Q: The target is the U6 snRNA-associated Sm-like protein LSm1 from Theileria: MSPESDLDPTPHWICSLEDELGSLIWVTLRDDTFYVGLFKSFDQFGNIVITDAVKKIILNNKRSFSDIYCGYTVIRGESISYFCAIDVILYLNLFNYESLVDRSWVNKLYNMAKVRGINYGSMKFDVVLNYIPIEEALRLEKLENESKGYTKLSIDDIIANE

The starting design is an 84-residue minibinder: GSRSYREHTLYVLFRGRYLKARVRVAVDDDAEDEDDVEITISYYDLATGERVELTDAERAELLERLRRRLASMAREALFDARRR

The two are predicted to dock like this:
Amino acid sequence: MSPESDLDPTPHWICSLEDELGSLIWVTLRDDTFYVGLFKSFDQFGNIVITDAVKKIILNNKRSFSDIYCGYTVIRGESISYFCAIDVILYLNLFNYESLVDRSWVNKLYNMAKVRGINYGSMKFDVVLNYIPIEEALRLEKLENESKGYTKLSIDDIIANE
Amino acid sequence: GSRSYREHTLYVLFRGRYLKARVRVAVDDDAEDEDDVEITISYYDLATGERVELTDAERAELLERLRRRLASMAREALFDARRR
């Protein structure tokens, strides 16, 4: 009579979350902060670790975005509103990185999409966000935040608007 | 006509524990707008693996968190159905 619990076995439902490890994920925090990164690990308290993570700055009325590279990032479960796996091809169709000089992070995403043999560059949505330099994005974000009563930006609002 | 289905998985933290939200989006090829899109959501407790029965208030809270993402899913489904 061997107890199978010696290994503290992962329940069947946790295996589904384990299947997402290594995927590109989008994380929306309760304060509408956004992260994108590779899903590295999770714990029993709902905390997650993402690697190669970027914090998204999205400027809806300029159809622009920027990324703050964060690298290895621990996100407390209590801060998370939701997260989900992203189709890398659809992500790169929404976020246009053509103006970015240092493309190391983008090249990693591009390599993931090329493994499937799909020409992801021919897919477009009606709404495309264009990369702008982080200093410009931070300045614009501050100006938008200073207009009191303005609704905070959300990636879902940008997609849904058009 | 034909009917398109798409399924999405979201993970939400609700009342101190993770739920898996299974979102099914169904649309007919003659749909005209988001009101013609059917969205069904099932929630599963990741700690137990069991489907969660939510009160009306709990369901409304989760819908409010997800409303914008659900609207985006509906628009994507309409776009895909019309371009097929």

How does it sit on the target?

A: The predictions give it no reliable placement, so none of its residues has a contact to describe. It is the initial reference, the design that a variant must beat to replace it. Every structure and binding effect discussed here is computed rather than measured.

Q: Estimate whether two binder substitutions, A to V at loop position 47 and S to W at helix position 72, improve, impair or maintain binding.

A: They likely maintain it. The binder still has no settled placement, so there are no contacts to interpret, and neither substitution is kept.

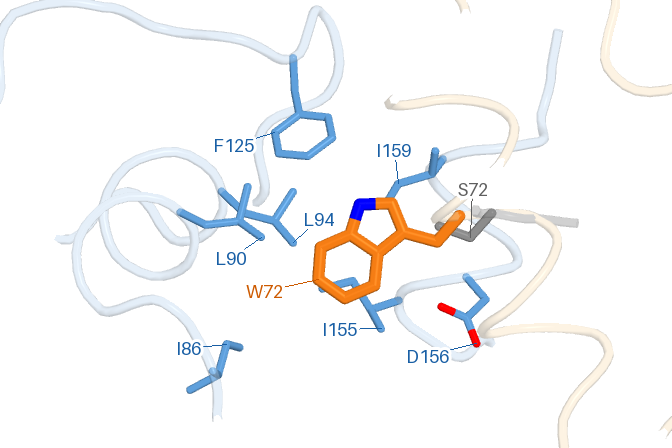
S to W at position 72, with the old side chain in gray, the new one in orange, and target residues including F125, I155, D156 and I159 in blue. Throughout, dashed lines are the polar contacts of just the one model drawn; the discussion ignores those that don't recur across predictions.

Q: If we make A to L at position 47 alone, do we lose affinity?

A: Yes, predicted affinity falls. With neither design reliably docked, the cause is unclear. Alanine stays.

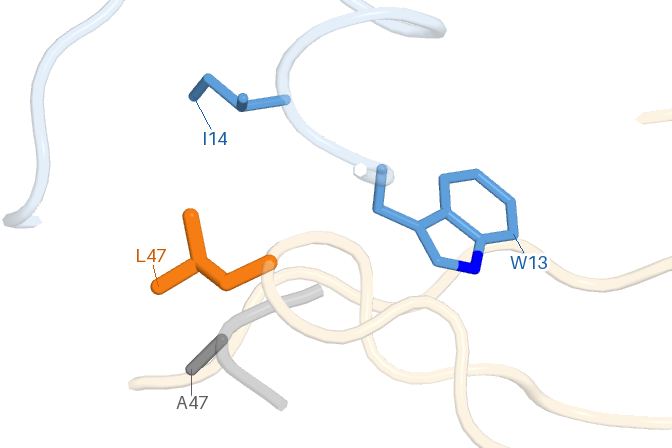
A to L at position 47, with target W13 and I14.

Q: Is R to E at position 65, in the helix, favourable or unfavourable?

A: Unfavourable, by prediction. The charge reversal produces no dependable pose to explain the loss, and it is dropped.

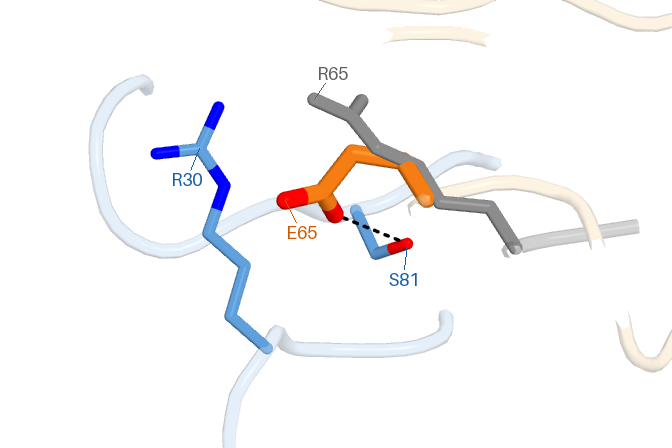
R to E at position 65, with target R30 and S81.

Q: Quick check on F to D at helix position 79: gain, loss or wash?

A: A predicted wash. Trading an aromatic ring for an acid leaves the placement uncertain and the reference unchanged.

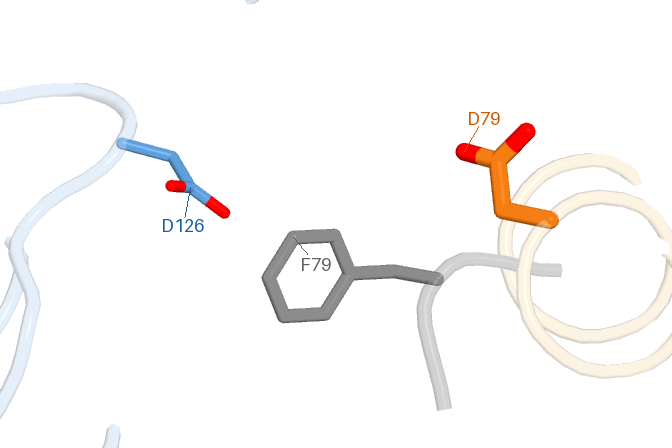
F to D at position 79, with target D126.

Q: Estimate the effect of D to E at position 45, in the third strand, together with R to K at position 65.

A: Binding is predicted to hold about level. This variant does adopt a pose, in which binder E45 has no consistent partner and binder K65 only grazes target S81. Both substitutions preserve charge, and neither is carried forward.

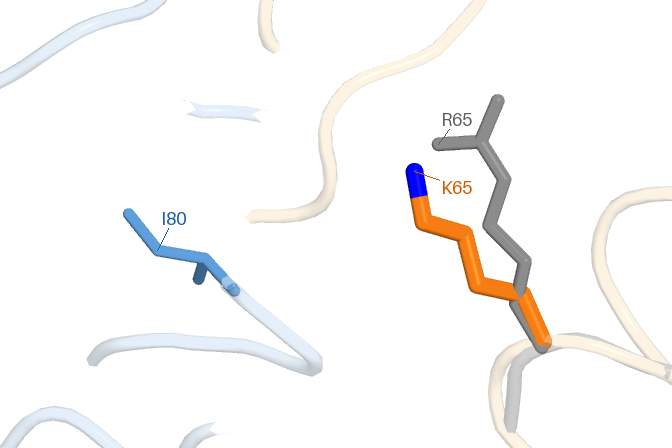
R to K at position 65, with the old binder overlaid on the new pose and target I80 drawn.

Q: If we make L to H at position 13, in the first strand of the unplaced reference, do we lose affinity?

A: No, we gain a great deal of predicted affinity, and this becomes the reference. Binder H13 lies against target G77, E78 and I80 and hydrogen bonds to the backbone of G77, while its own backbone pairs with that of target S81. Binder Y11 pairs likewise with target F83, so the two proteins meet strand to strand. Histidine can form a side-chain hydrogen bond where leucine cannot, which may help fix that alignment.

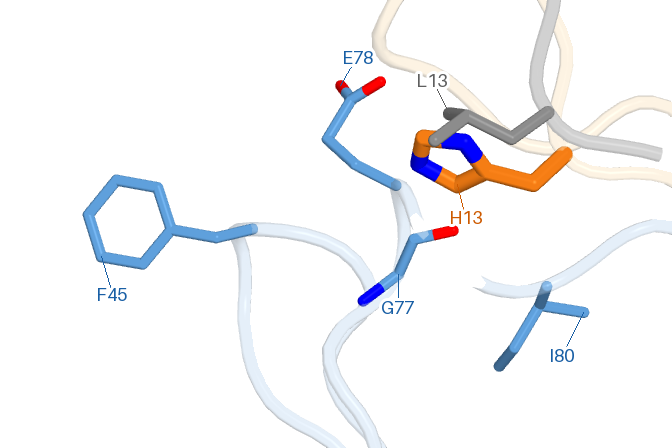
L to H at position 13, with target F45, G77, E78 and I80.

Q: Binder A47 has no lasting contact in this pose, and binder S72 rests on target D156. Is A to L at position 47 plus S to N at position 72 favourable or unfavourable?

A: Strongly unfavourable in the prediction, and the defined pose disappears. Leucine at 47 also hurt the starting design, so it may contribute, but this round cannot separate the two substitutions. Both are discarded.

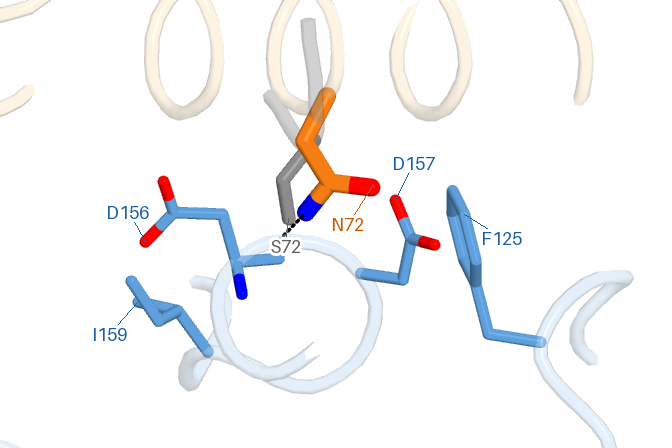
S to N at position 72, with target F125, D156, D157 and I159.

Q: In the binder's helix, R65 sits near the like charge of target R30, and L66 leans on target Y82. R to D at position 65 with L to I at position 66: gain, loss or wash?

A: A predicted loss, so the reference stands. Binder D65 forms a salt bridge with target R30 and a backbone hydrogen bond with target S81, and binder I66 still meets target Y82. The pose moves, however, and either substitution could be responsible. A new salt bridge does not guarantee a better interface.

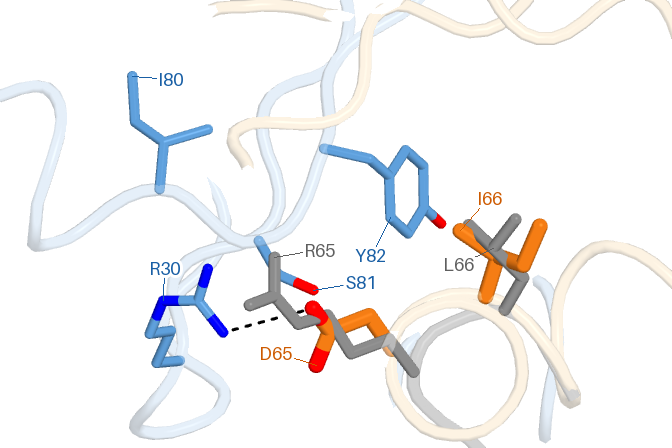
R to D at position 65 and L to I at position 66, with target R30, I80, S81 and Y82.

Q: Binder Y11, in the first strand, hydrogen bonds to target S16 and E20 and lies against target L17, E20 and F83. Estimate the effect of Y to W at position 11 with L to V at position 66.

A: Binding is expected to stay about the same, and the pair is not adopted. Binder W11 covers much the same patch, keeping the bond to target E20 and the backbone pairing. Binder V66 still reaches target Y82, and binder Y18 picks up target I48. Both positions seem to tolerate a side chain of similar character.

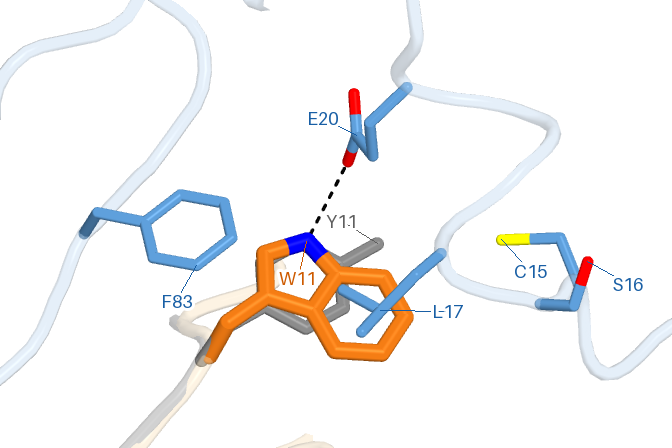
Y to W at position 11, with target S16, L17, E20 and F83.

Q: Binder R22, in the second strand, brushes target W13, while binder R68, in the helix, forms salt bridges with target D32 and D157. If we make R to L at both positions, do we lose affinity?

A: No, predicted affinity is roughly kept, and the reference stays. Neither leucine holds a contact, the pose shifts, and binder H13 and R75 lose touch with target E78 and I159, respectively. The salt bridges appear dispensable, at least in this combination.

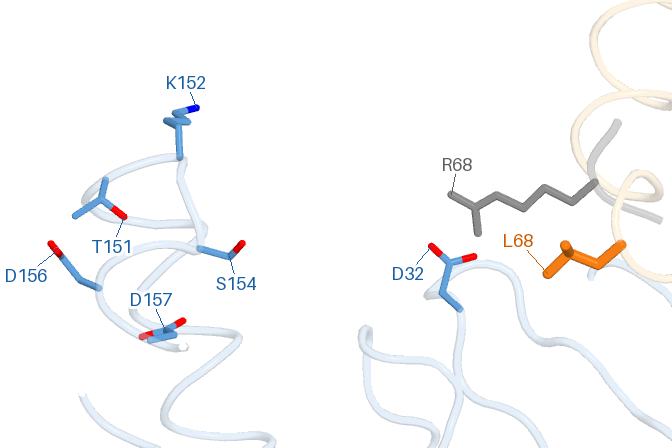
R to L at position 68, with target residues including D32, D156 and D157.

Q: Binder L46, in a loop, touches target L17. Is L to F at position 46 favourable or unfavourable?

A: The prediction is very unfavourable, so leucine stays. The ring reaches target F42 as well as L17, but the binder moves, and its L10, H13 and R75 come away from target Y82, I80 and I159, respectively. Making room for the larger side chain probably costs packing elsewhere.

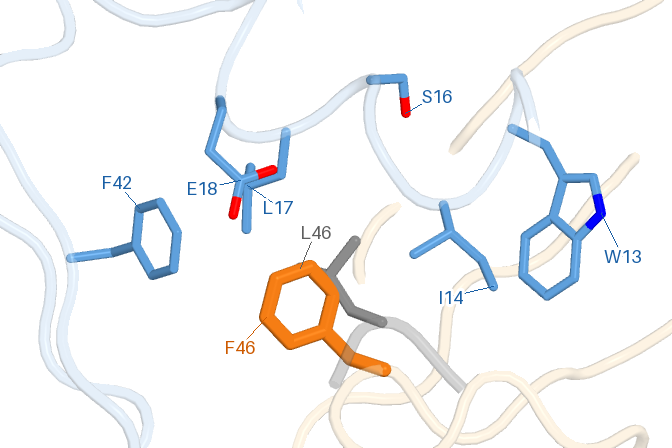
L to F at position 46, with target residues including L17 and F42.

Q: Quick check on L to E at position 66, where the leucine meets target Y82: gain, loss or wash?

A: A computed loss, and it is not kept. The glutamate finds no stable partner. Leucine, isoleucine and valine all reach that tyrosine, which suggests its ring is better served by a nonpolar neighbour.

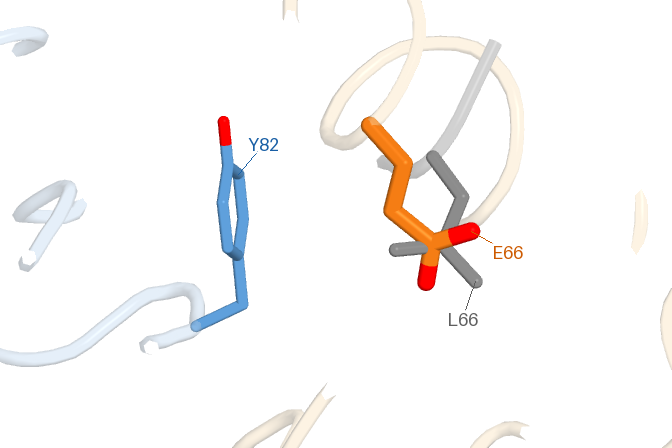
L to E at position 66, with target Y82.

Q: Estimate the effect of Y to A at position 11, where the tyrosine lies across target L17, E20 and F83.

A: It likely impairs binding severely, and the predictions can no longer place the binder. Alanine could in principle make the same backbone bonds, so the pairing seems to need support from a large side chain such as tyrosine or tryptophan. Tyrosine stays.

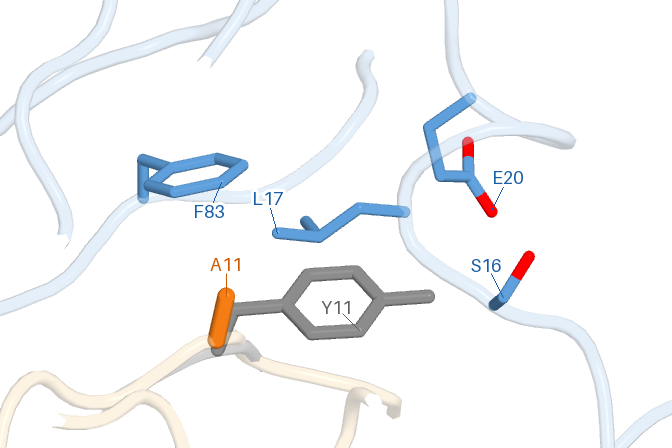
Y to A at position 11, with target S16, L17, E20 and F83.

Q: Binder Y18, in the second strand, contacts target G46 and F83 and hydrogen bonds to that glycine's backbone. If we make Y to V at position 18, do we lose affinity?

A: Yes, modelled affinity falls, and the reference holds. Valine still touches target G46 but loses the hydrogen bond and target F83. Binder L10, H13 and R75 also give up packing contacts. Valine probably lacks both the reach and the hydroxyl that suit this site.

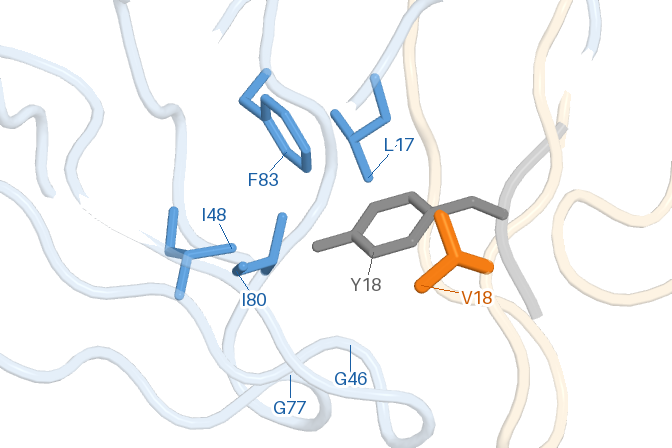
Y to V at position 18, with target residues including G46, I48 and F83.

Q: Is R to Q at position 65, where the arginine lies near target R30, favourable or unfavourable?

A: Favourable, as predicted binding rises, and this is the new reference. Binder Q65 hydrogen bonds to both the backbone and the side chain of target S81. The pose adjusts, and binder R75 leaves target I159. Relief of charge repulsion may help, but both variants with an acid here fared worse, one without a pose and one with a second substitution. A neutral hydrogen-bonding group seems the better fit.

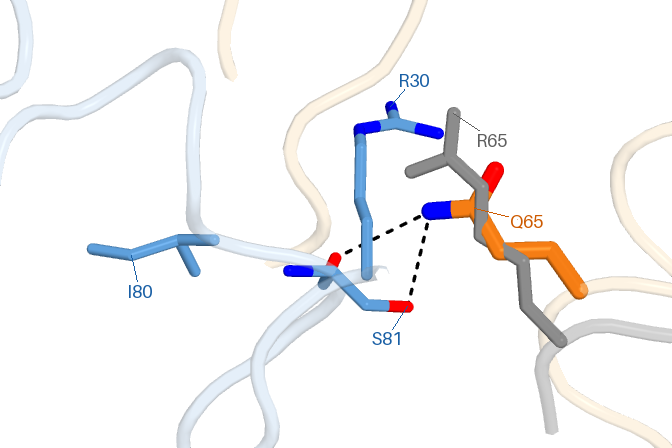
R to Q at position 65, with target R30, I80 and S81.

Q: Binder H13 now lies on target G77 and I80 and bonds to that glycine's backbone. Binder R69, in the helix, touches target Y82 and forms a salt bridge with target D156. H to Y at position 13 with R to V at position 69: gain, loss or wash?

A: A predicted gain, and both enter the reference. Binder Y13 loses the bond to target G77 but adds packing against target E78 and retains the backbone bonds with target R30 and S81. Binder V69 stays on target Y82 without the salt bridge. As the pose shifts, binder K20 loses its bond to target S16, and binder Q65 its bond to the side chain of target S81. Better packing may outweigh these losses, and a ring at 13 may matter more than histidine's hydrogen bond, but neither substitution can be credited alone.

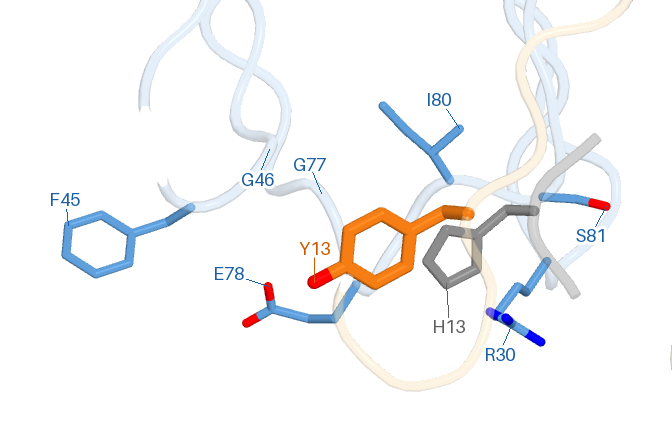
H to Y at position 13, with target residues including R30, G77, E78, I80 and S81.

Q: Binder V12, in the first strand, makes only glancing contact with target S81 and Y82. Estimate the effect of V to I at position 12.

A: It is predicted to impair binding greatly, so valine stays. Isoleucine skims the same residues, the pose shifts, and binder K20 regains its bond to target S16. These contacts do not explain so large a loss.

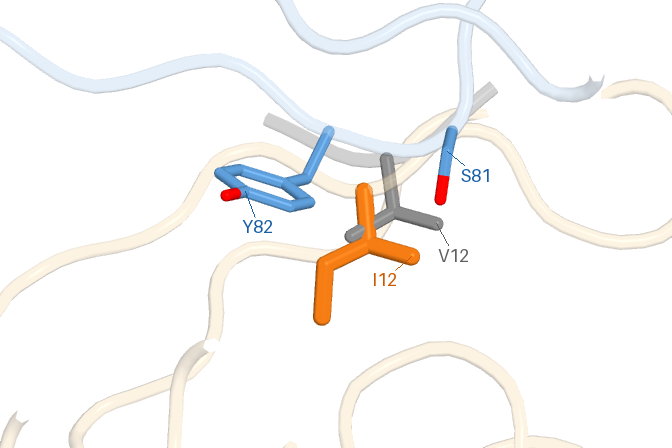
V to I at position 12, with target S81 and Y82.

Q: Which design comes out best overall?

A: The one carrying Y13, Q65 and V69. It has a confidently modelled interface and is predicted to bind far better than the start: GSRSYREHTLYVYFRGRYLKARVRVAVDDDAEDEDDVEITISYYDLATGERVELTDAERAELLEQLRRVLASMAREALFDARRR

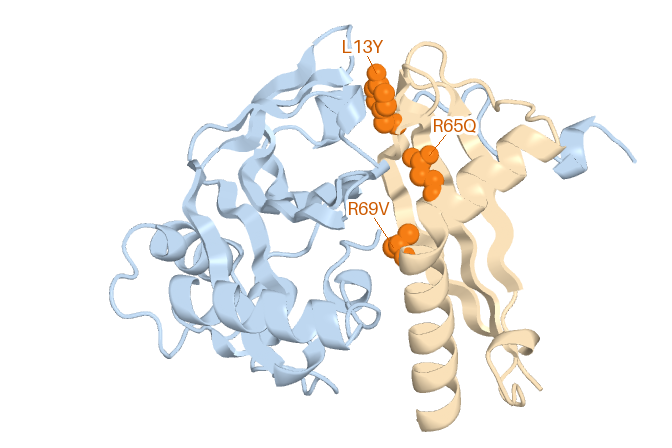
The final complex, with the target in pale blue, the binder in pale orange, and side chains that differ from the start as orange spheres.

Q: What does this target want from a binder?

A: The predictions favour a strand that pairs with the backbone of target S81 and F83, supported by aromatic side chains. That means a large ring at binder position 11 over target L17, E20 and F83, a ring at 13 against target G77, E78 and I80, and a tyrosine at 18 reaching target G46. On the binder's helix, they favour neutral glutamine at 65, which in the final design bonds to target R30 and the backbone of target S81. Nonpolar side chains at 66 and 69 join binder L10 around target Y82.

They disfavour shrinking binder positions 11 or 18, adding bulk at 12 or 46, and placing an acid at 66. Salt bridges appear to count for less here than the paired strand and the packing around it.